The target was a phytanoyl-CoA dioxygenase from Pseudomonadota, or possibly one domain of it, and the binder was a 66-residue miniprotein.

Target sequence: MNFTENGFEILKNFISQEWIGNLIYEINRVGFHKETGGVRNINKKLKIIGEYLASEEFKGKSDSFLPASVRLVRAMLFNKSAESNWYVTWHQDRTVCVSSRFEETGWSIWSVKENMLHVQPPLEVLKNMVTLRIHLDSASNENGCLKVIPNSHTLGILPAEVIANKIASNEIYFCEVDAGDALIMRPLLLHASNKSVAPSNRRVLHFEFSDWPLPEGVYWG

Starting binder sequence: QELIIDIEEDKKNHKFDVKIRPKGSDIVLKIVVYYPKGEFDPDVDIQVDATYSDGKFNVTSTVIYQ

The two are predicted to dock like this:
């Protein structure tokens, strides 16, 4: 059972306790632990994020699934807590973040969130991406861990009614992890999460990577 | 027919303003998609699918998720 076949994989002990401590310290220092729903563009708001991604630890742990040519597309901090406790409905991640608008076939559905441009790219672009979720806290069924439909990343971009049928007719896997574990997944993997039933934090750093070539003068992020 | 879809979130009013335009055309469909305010104000997104043929827009999906 592997990333290619399932569209996701749990990586045990991906990040050291020292880095977890440093990241949490910085998140708390600037007050981001109090943000409802999480923090978009965390890589542009905390220098330690870039320092971690450039570290020998990260490079050593990620080289088996991230080619050296990849670039960071988007970074977010999620924190499910008593104050920020919402269902994430079943969906596929269909957008990327780019530096400027451009005209190219298959790139449509533009949006702006926090002054950052988002666009739905062609299917091929989404299939080429890797999402990395680094868990700063444990995630269990009780605190709303990610749930997925294995192998669903191979189905292309799905209409909502097809998603509903897939949910009803397929095995659901609950991605329970310990603090320090990571989850890698494809954007098109069907995923969701339940509300937490216990008052606890579930802090997750969410990174998206791609080596897909962009038009001249356009960058990820 | 390729469409350009531009989406702007208005968090204050709990809505997405959506503009749908055939590529290379001045024709624009404007729609508003509201989402409910919950017990907290989580980060929400929208997925929009539409087609344009025979001078008519067909909005096939407006799905809110977070």
């Amino acid at each position: 059972m592997n990333f290619t076949e399932n569209g996701f994989e749990i990586l045990k002990n991906f990040i050291s306790q020292e880095w977890i401590g440093n990241l949490i310290y910085e998140i708390n220092r600037v007050g981001f632990h109090k943000e409802t729903g999480g923090v978009r563009n965390i890589n542009k708001k905390l220098k330690i994020i870039g320092e971690y991604l450039a570290s020998e630890e990260f490079k050593g742990k990620s080289d088996s699934f991230l080619p050296a040519s990849v670039r960071l597309v988007r970074a977010m901090l999620f924190n499910k807590s008593a104050e920020s406790n919402w269902y994430v409905t079943w969906h596929q991640d269909r957008t990327v973040c780019v530096s400027s608008r451009f005209e190219e076939t298959g790139w449509s559905i533009w949006s702006v969130k926090e002054n950052m441009l988002h666009v739905q790219p062609p299917l091929e672009v989404l299939k080429n991406m890797v999402t990395l979720r680094i868990h700063l806290d444990s995630a269990s069924n009780e605190n709303g861990c990610l749930k997925v439909i294995p192998n669903s990343h191979t189905l292309g971009i799905l209409p909502a009614e097809v998603i509903a049928n897939k949910i009803a007719s397929n095995e659901i896997y609950f991605c329970e992890v310990d603090a320090g574990d990571a989850l890698i997944m494809r954007p098109l993997l069907l995923h969701a999460s339940n509300k937490s039933v216990a008052p606890s934090n579930r802090r997750v750093l969410h990174f998206e990577f791609s080596d897909w070539p962009l038009p001249e003068g356009v960058y990820w992020g | 027919q390729e469409l350009i879809i531009d989406i702007e979130e208005d968090k204050k009013n709990h809505k997405f303003d959506v503009k749908i335009r055939p590529k290379g055309s001045d024709i624009v469909l404007k729609i508003v998609v509201y989402y409910p305010k919950g017990e907290f104000d989580p980060d929400v997104d929208i997925q929009v699918d539409a087609t344009y043929s025979d001078g008519k827009f067909n909005v096939t999906s407006t799905v809110i998720y977070q």

The site combined a target strand, Ser108 to Lys113, with nearby loops bearing Trp86, His91 and Arg94. All structures and binding effects described here were model predictions and should not be taken as experimental results.

Initially, the binder's first strand paired with the target strand through Ile5 and Ile7. Binder Asp6, Glu9, Asp43, Asp45 and Asp49 met a basic surface formed by target Arg40, Arg94, Arg101 and Lys113, while binder Tyr65 and Gln66 rested on target His91 and Trp86. This was the first working design, the name for whichever binder had fared best so far. Every replacement below was in the binder.

With p.Glu2Asp + p.Ile7Gly + p.Glu9Asp included, the binder was predicted to fall far short of the working design. No reliable pose emerged. Binder Ile7 had paired with target Trp110 and Val112 and lain against Ser111. Glycine may have loosened that strand, while the shorter acids may have missed target Gly106 and Lys113.

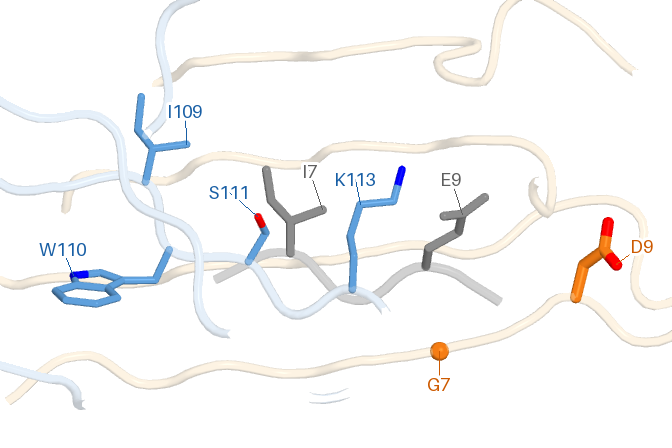
Replacements p.Ile7Gly + p.Glu9Asp, overlaid on the earlier pose near target Trp110 and Lys113, with old side chains gray, new ones orange and target residues blue. The close-ups each come from a single predicted structure, whose polar contacts are dashed; the text counts only contacts that most of the models share.

The p.Asp43Pro + p.Asp45Gln variant was expected to lose much affinity, and its placement was uncertain. The binder aspartates had formed salt bridges with target Arg40 and Lys113, so neutralizing them together plausibly weakened the attraction to this basic patch.

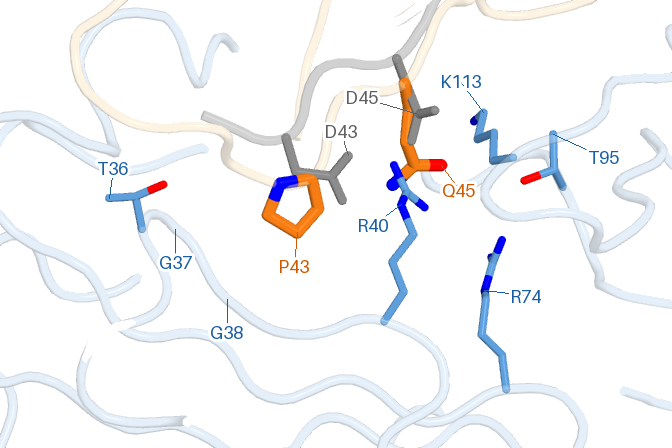
Replacements p.Asp43Pro + p.Asp45Gln near target Arg40 and Lys113.

On assessment, p.Asp6Leu + p.Gln47Arg seemed to hurt predicted binding severely, leaving no dependable pose. Leucine could not reproduce binder Asp6's salt bridge to target Arg101. Binder Gln47 had hydrogen-bonded to target Arg94 and the Gln92 backbone, and an arginine there may have been repelled by Arg94.

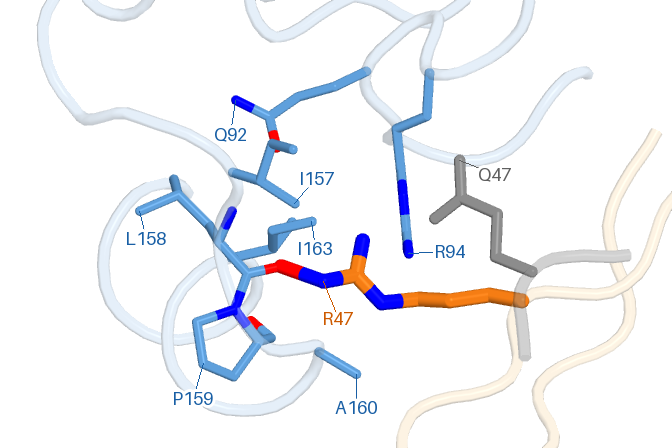
Replacement p.Gln47Arg near target Gln92 and Arg94.

In the model, p.Ile5Glu + p.Phe40Leu rendered the binder less sticky toward the target, with no settled orientation. Binder Ile5 had lain against target Ile109, a nonpolar neighbour probably ill suited to glutamate. Binder Phe40 had touched target Ser84, and the separate cost of changing it was unknown.

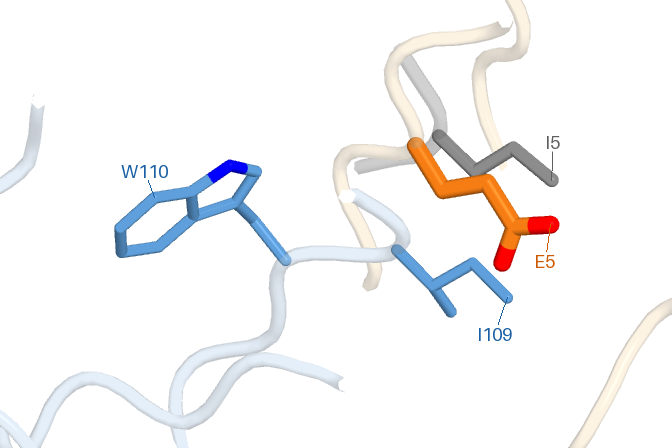
Replacement p.Ile5Glu, overlaid on the earlier pose beside target Ile109 and Trp110.

Predicted binding under p.His14Asn + p.Asp41Ile was improved, and this became the working design. Neither new residue held a steady target contact; previously, binder Asp41 had merely grazed target Thr36. Elsewhere, binder Ile64 took over from Tyr65 against target His91, binder Gln66 gained a backbone hydrogen bond to target Trp86, and binder Asp45 lost its bridge to target Arg40. Any benefit was therefore probably indirect.

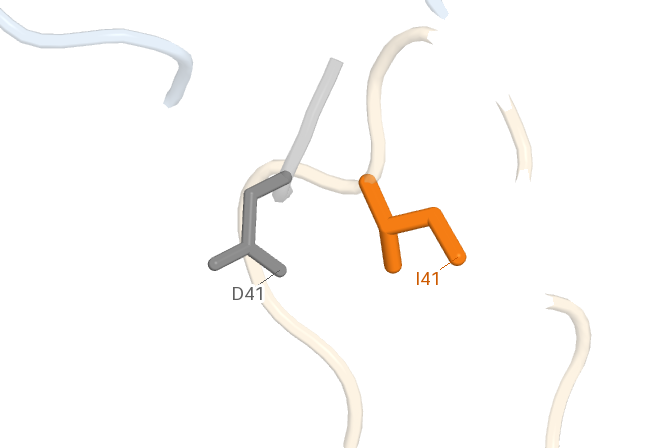
Replacement p.Asp41Ile, with no target residue close enough to draw.

Judged against the working design, p.Asp6Asn + p.Phe40Asn + p.Gln66His conferred better predicted binding and was carried forward. Binder Asn6 held target Arg101 by a hydrogen bond instead of a salt bridge. Binder position 40 gave up packing against target Thr36, Ser84 and Trp86. At binder position 66, histidine dropped glutamine's hydrogen bonds to target Arg40 and His91, kept the backbone bond to Trp86, and leaned on Phe78. Binder Asp45 again bridged to target Arg40 and Lys113. No single replacement could be credited.

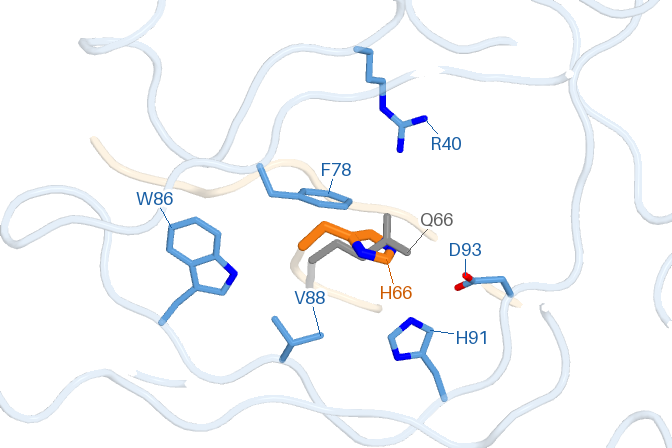
Replacement p.Gln66His near target Phe78, Trp86 and His91.

Carrying p.Asn6Gly + p.Asp49Glu, the binder was expected to underperform the working design badly, and could not be placed with confidence. Glycine removed the binder side chain that reached target Arg101 and may have destabilized the strand. Glutamate kept the charge of binder Asp49, but its extra length may have spoiled the bridge to target Arg94.

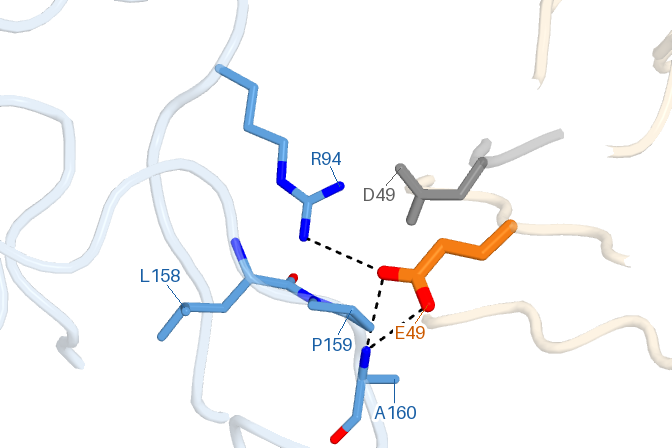
Replacement p.Asp49Glu near target Arg94 and Pro159.

The p.Ile5Val + p.Tyr65Lys variant suffered a large drop in computed affinity, with no trustworthy pose. Valine offered less surface to target Ile109. Binder Tyr65 had only brushed target Trp86, Tyr87 and Val88, so these modest contacts did not readily explain so large a loss.

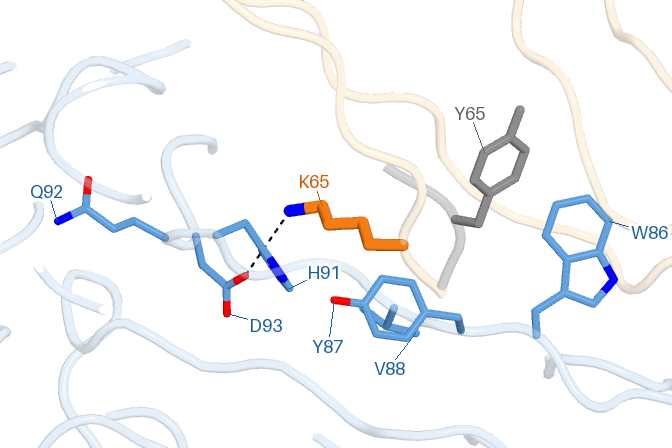
Replacement p.Tyr65Lys near target Trp86, Tyr87 and Val88.

The combination p.Ile7Val + p.Pro42Ser + p.Gln47Asn appeared to harm modelled binding greatly. Binder Val7 kept target Trp110 and Ser111 but lost Ile109 and the backbone pairing with Val112. Binder position 42 left target Trp86 for Thr36 and Gly38. Binder Asn47 still lay on target Arg94 but, perhaps too short, no longer bonded to the Gln92 backbone.

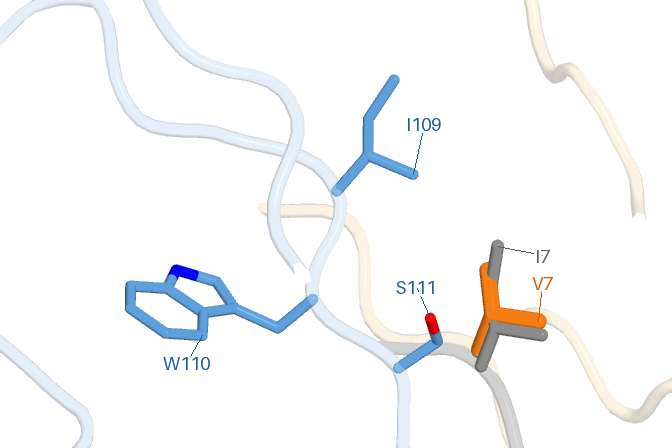
Replacement p.Ile7Val beside target Ile109, Trp110 and Ser111.

By prediction, p.Ile5Tyr + p.Ile7Val + p.Asp45Gly made the binder far less adherent, and its position was unresolved. A bulky ring at binder position 5 and a smaller side chain at 7 may have upset the fit around target Ile109. Glycine also removed an acid facing target Arg40 and Lys113, and tends to destabilize strands.

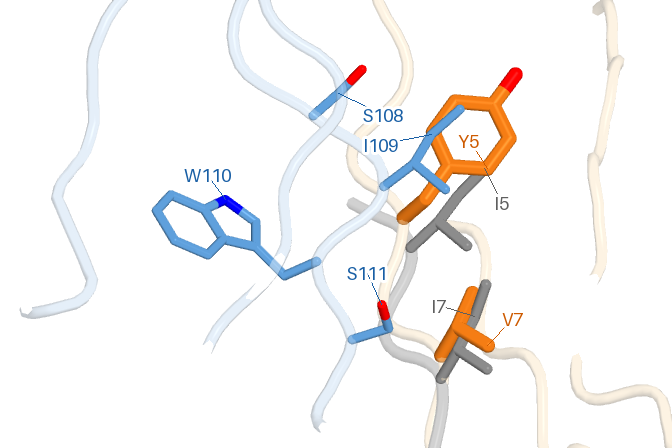
Replacements p.Ile7Val + p.Ile5Tyr along target Ser108 to Ser111.

Binding under p.Lys11Leu + p.Pro42Ser + p.Asp43Ser was predicted to be heavily impaired, with no convincing pose. Binder Lys11 had scarcely reached target Glu114. The likelier causes were the loss of binder Pro42's ring against target Trp86 and of binder Asp43's charge beside target Arg40 and Lys113.

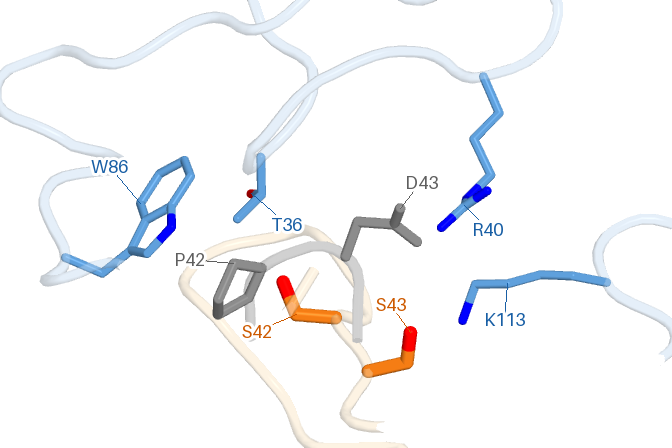
Replacements p.Asp43Ser + p.Pro42Ser, overlaid on the earlier pose near target Arg40, Trp86 and Lys113.

Relative to the working design, p.Glu9Arg + p.Ile64Asn conferred greatly diminished predicted binding and no definite arrangement. The first replacement set a positive charge where binder Glu9 had bridged to target Lys113. The second put a polar amide where binder Ile64 had covered target His91. Either could have contributed.

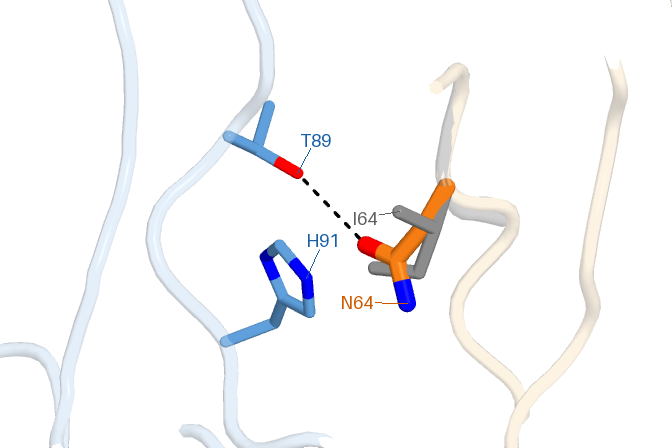
Replacement p.Ile64Asn near target Thr89 and His91.

With p.Asn40Phe + p.Ile41Pro + p.Gln47His, the binder was predicted to trail the working design by a wide margin. The restored binder Phe40 found no steady partner, although Pro41 reached target Trp86. Binder His47 stayed against target Arg94 but lost the Gln92 bond, and binder Val48 lost its backbone bond to Arg94. Binder Tyr65 displaced Ile64 on target His91, and binder His66 left target Phe78. New hydrogen bonds to target Gly106 and Trp86 apparently did not compensate.

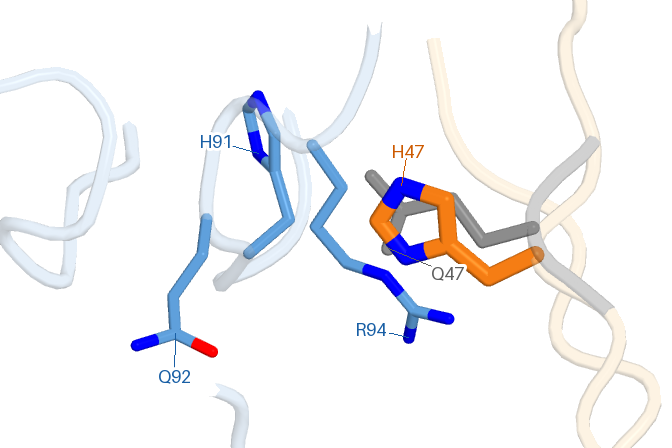
Replacement p.Gln47His near target His91, Gln92 and Arg94.

The p.Tyr34Lys + p.Asp45Glu variant was expected to gain affinity and became the working design. Binder position 34 had no steady target contact before or after. Binder Glu45 did not maintain aspartate's bridges to target Arg40 and Lys113, while binder Glu2 regained its hydrogen bond to the target Gly106 backbone. The contacts explained little of the gain, but showed that the bridges from position 45 were dispensable here.

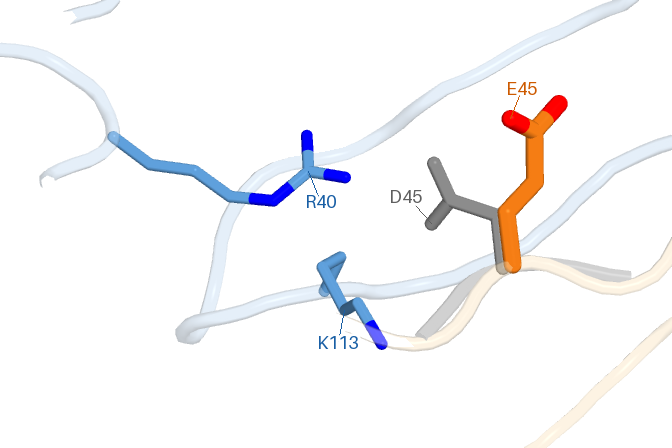
Replacement p.Asp45Glu with target Arg40 and Lys113.

When evaluated, p.Gln47Leu + p.Ile64Asn + p.His66Ser seemed very damaging to predicted binding and gave no secure pose. Leucine could not supply binder Gln47's hydrogen bond to target Gln92. Binder Ile64 had covered target Thr89 and His91, with binder His66 also on His91, and asparagine and serine probably packed there less well.

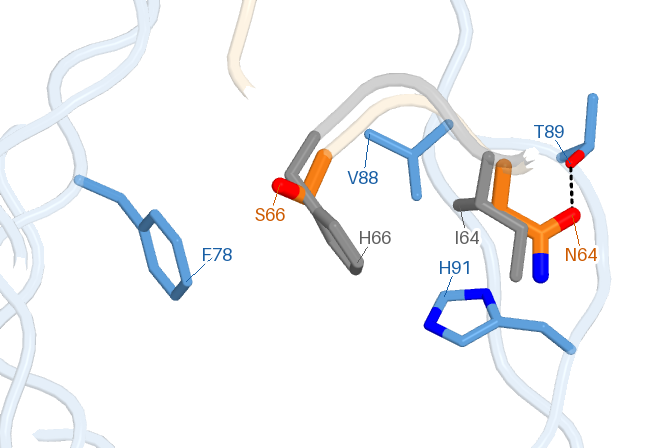
Replacements p.His66Ser + p.Ile64Asn near target Thr89 and His91.

In the model, p.Lys37Asp + p.Asn58Ser left the binder about as sticky as before, and the working design was retained. Neither binder position touched the target steadily in either form, consistent with the neutral result.

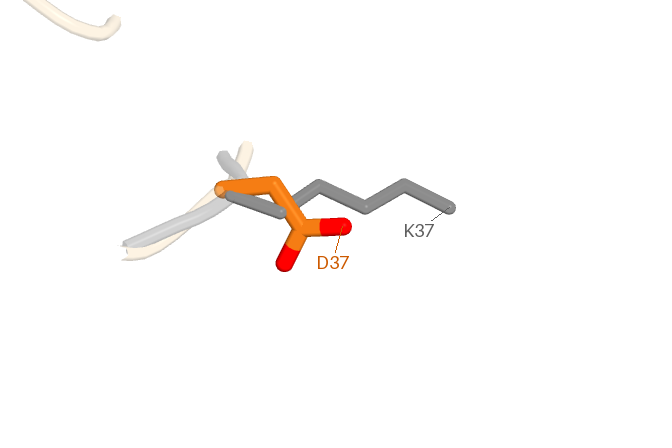
Replacement p.Lys37Asp, with no target residue close enough to draw.

The best design overall carried p.Asp6Asn + p.His14Asn + p.Tyr34Lys + p.Phe40Asn + p.Asp41Ile + p.Asp45Glu + p.Gln66His. It was predicted to bind far better than the starting binder, with a confidently modelled interface.

Final binder sequence: QELIINIEEDKKNNKFDVKIRPKGSDIVLKIVVKYPKGENIPDVEIQVDATYSDGKFNVTSTVIYH

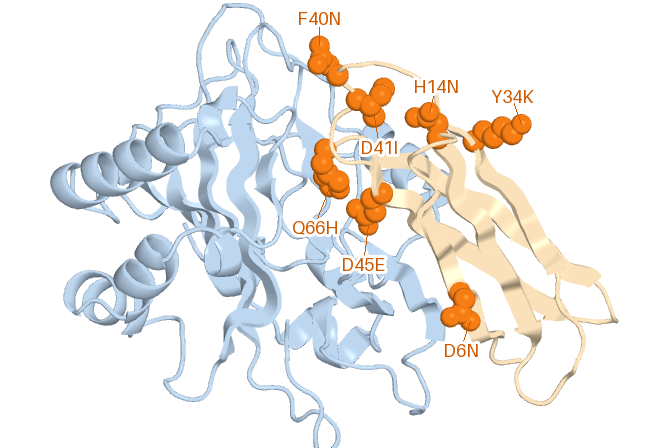
The final complex, with the target pale blue, the binder pale orange and side chains differing from the start as orange spheres.

Because replacements always came in groups, the preferences of individual positions remained inferences. The predictions favored a binder strand paired with target Ser108 to Trp110, with isoleucine at binder positions 5 and 7 against target Ile109 and Ser111, and a hydrogen-bonding side chain at 6 for target Arg101. They favored acids facing the basic surface: binder Glu9 for target Lys113, Asp43 for Arg40 and Lys113, and Asp49 for Arg94. Binder position 45 tolerated either acid without needing a steady salt bridge. Glutamine at binder position 47, reaching the target Gln92 backbone while lying on Arg94, was present in every improved variant. Binder Pro42 on target Trp86, with binder Ile64 and His66 around target His91, completed the packing.

The predictions disfavored variants that put glycine in the contacting strands, resized the paired isoleucines, replaced binder Gln47, removed the charge of binder Asp43, made binder position 64 polar, or set arginine opposite the target's basic residues.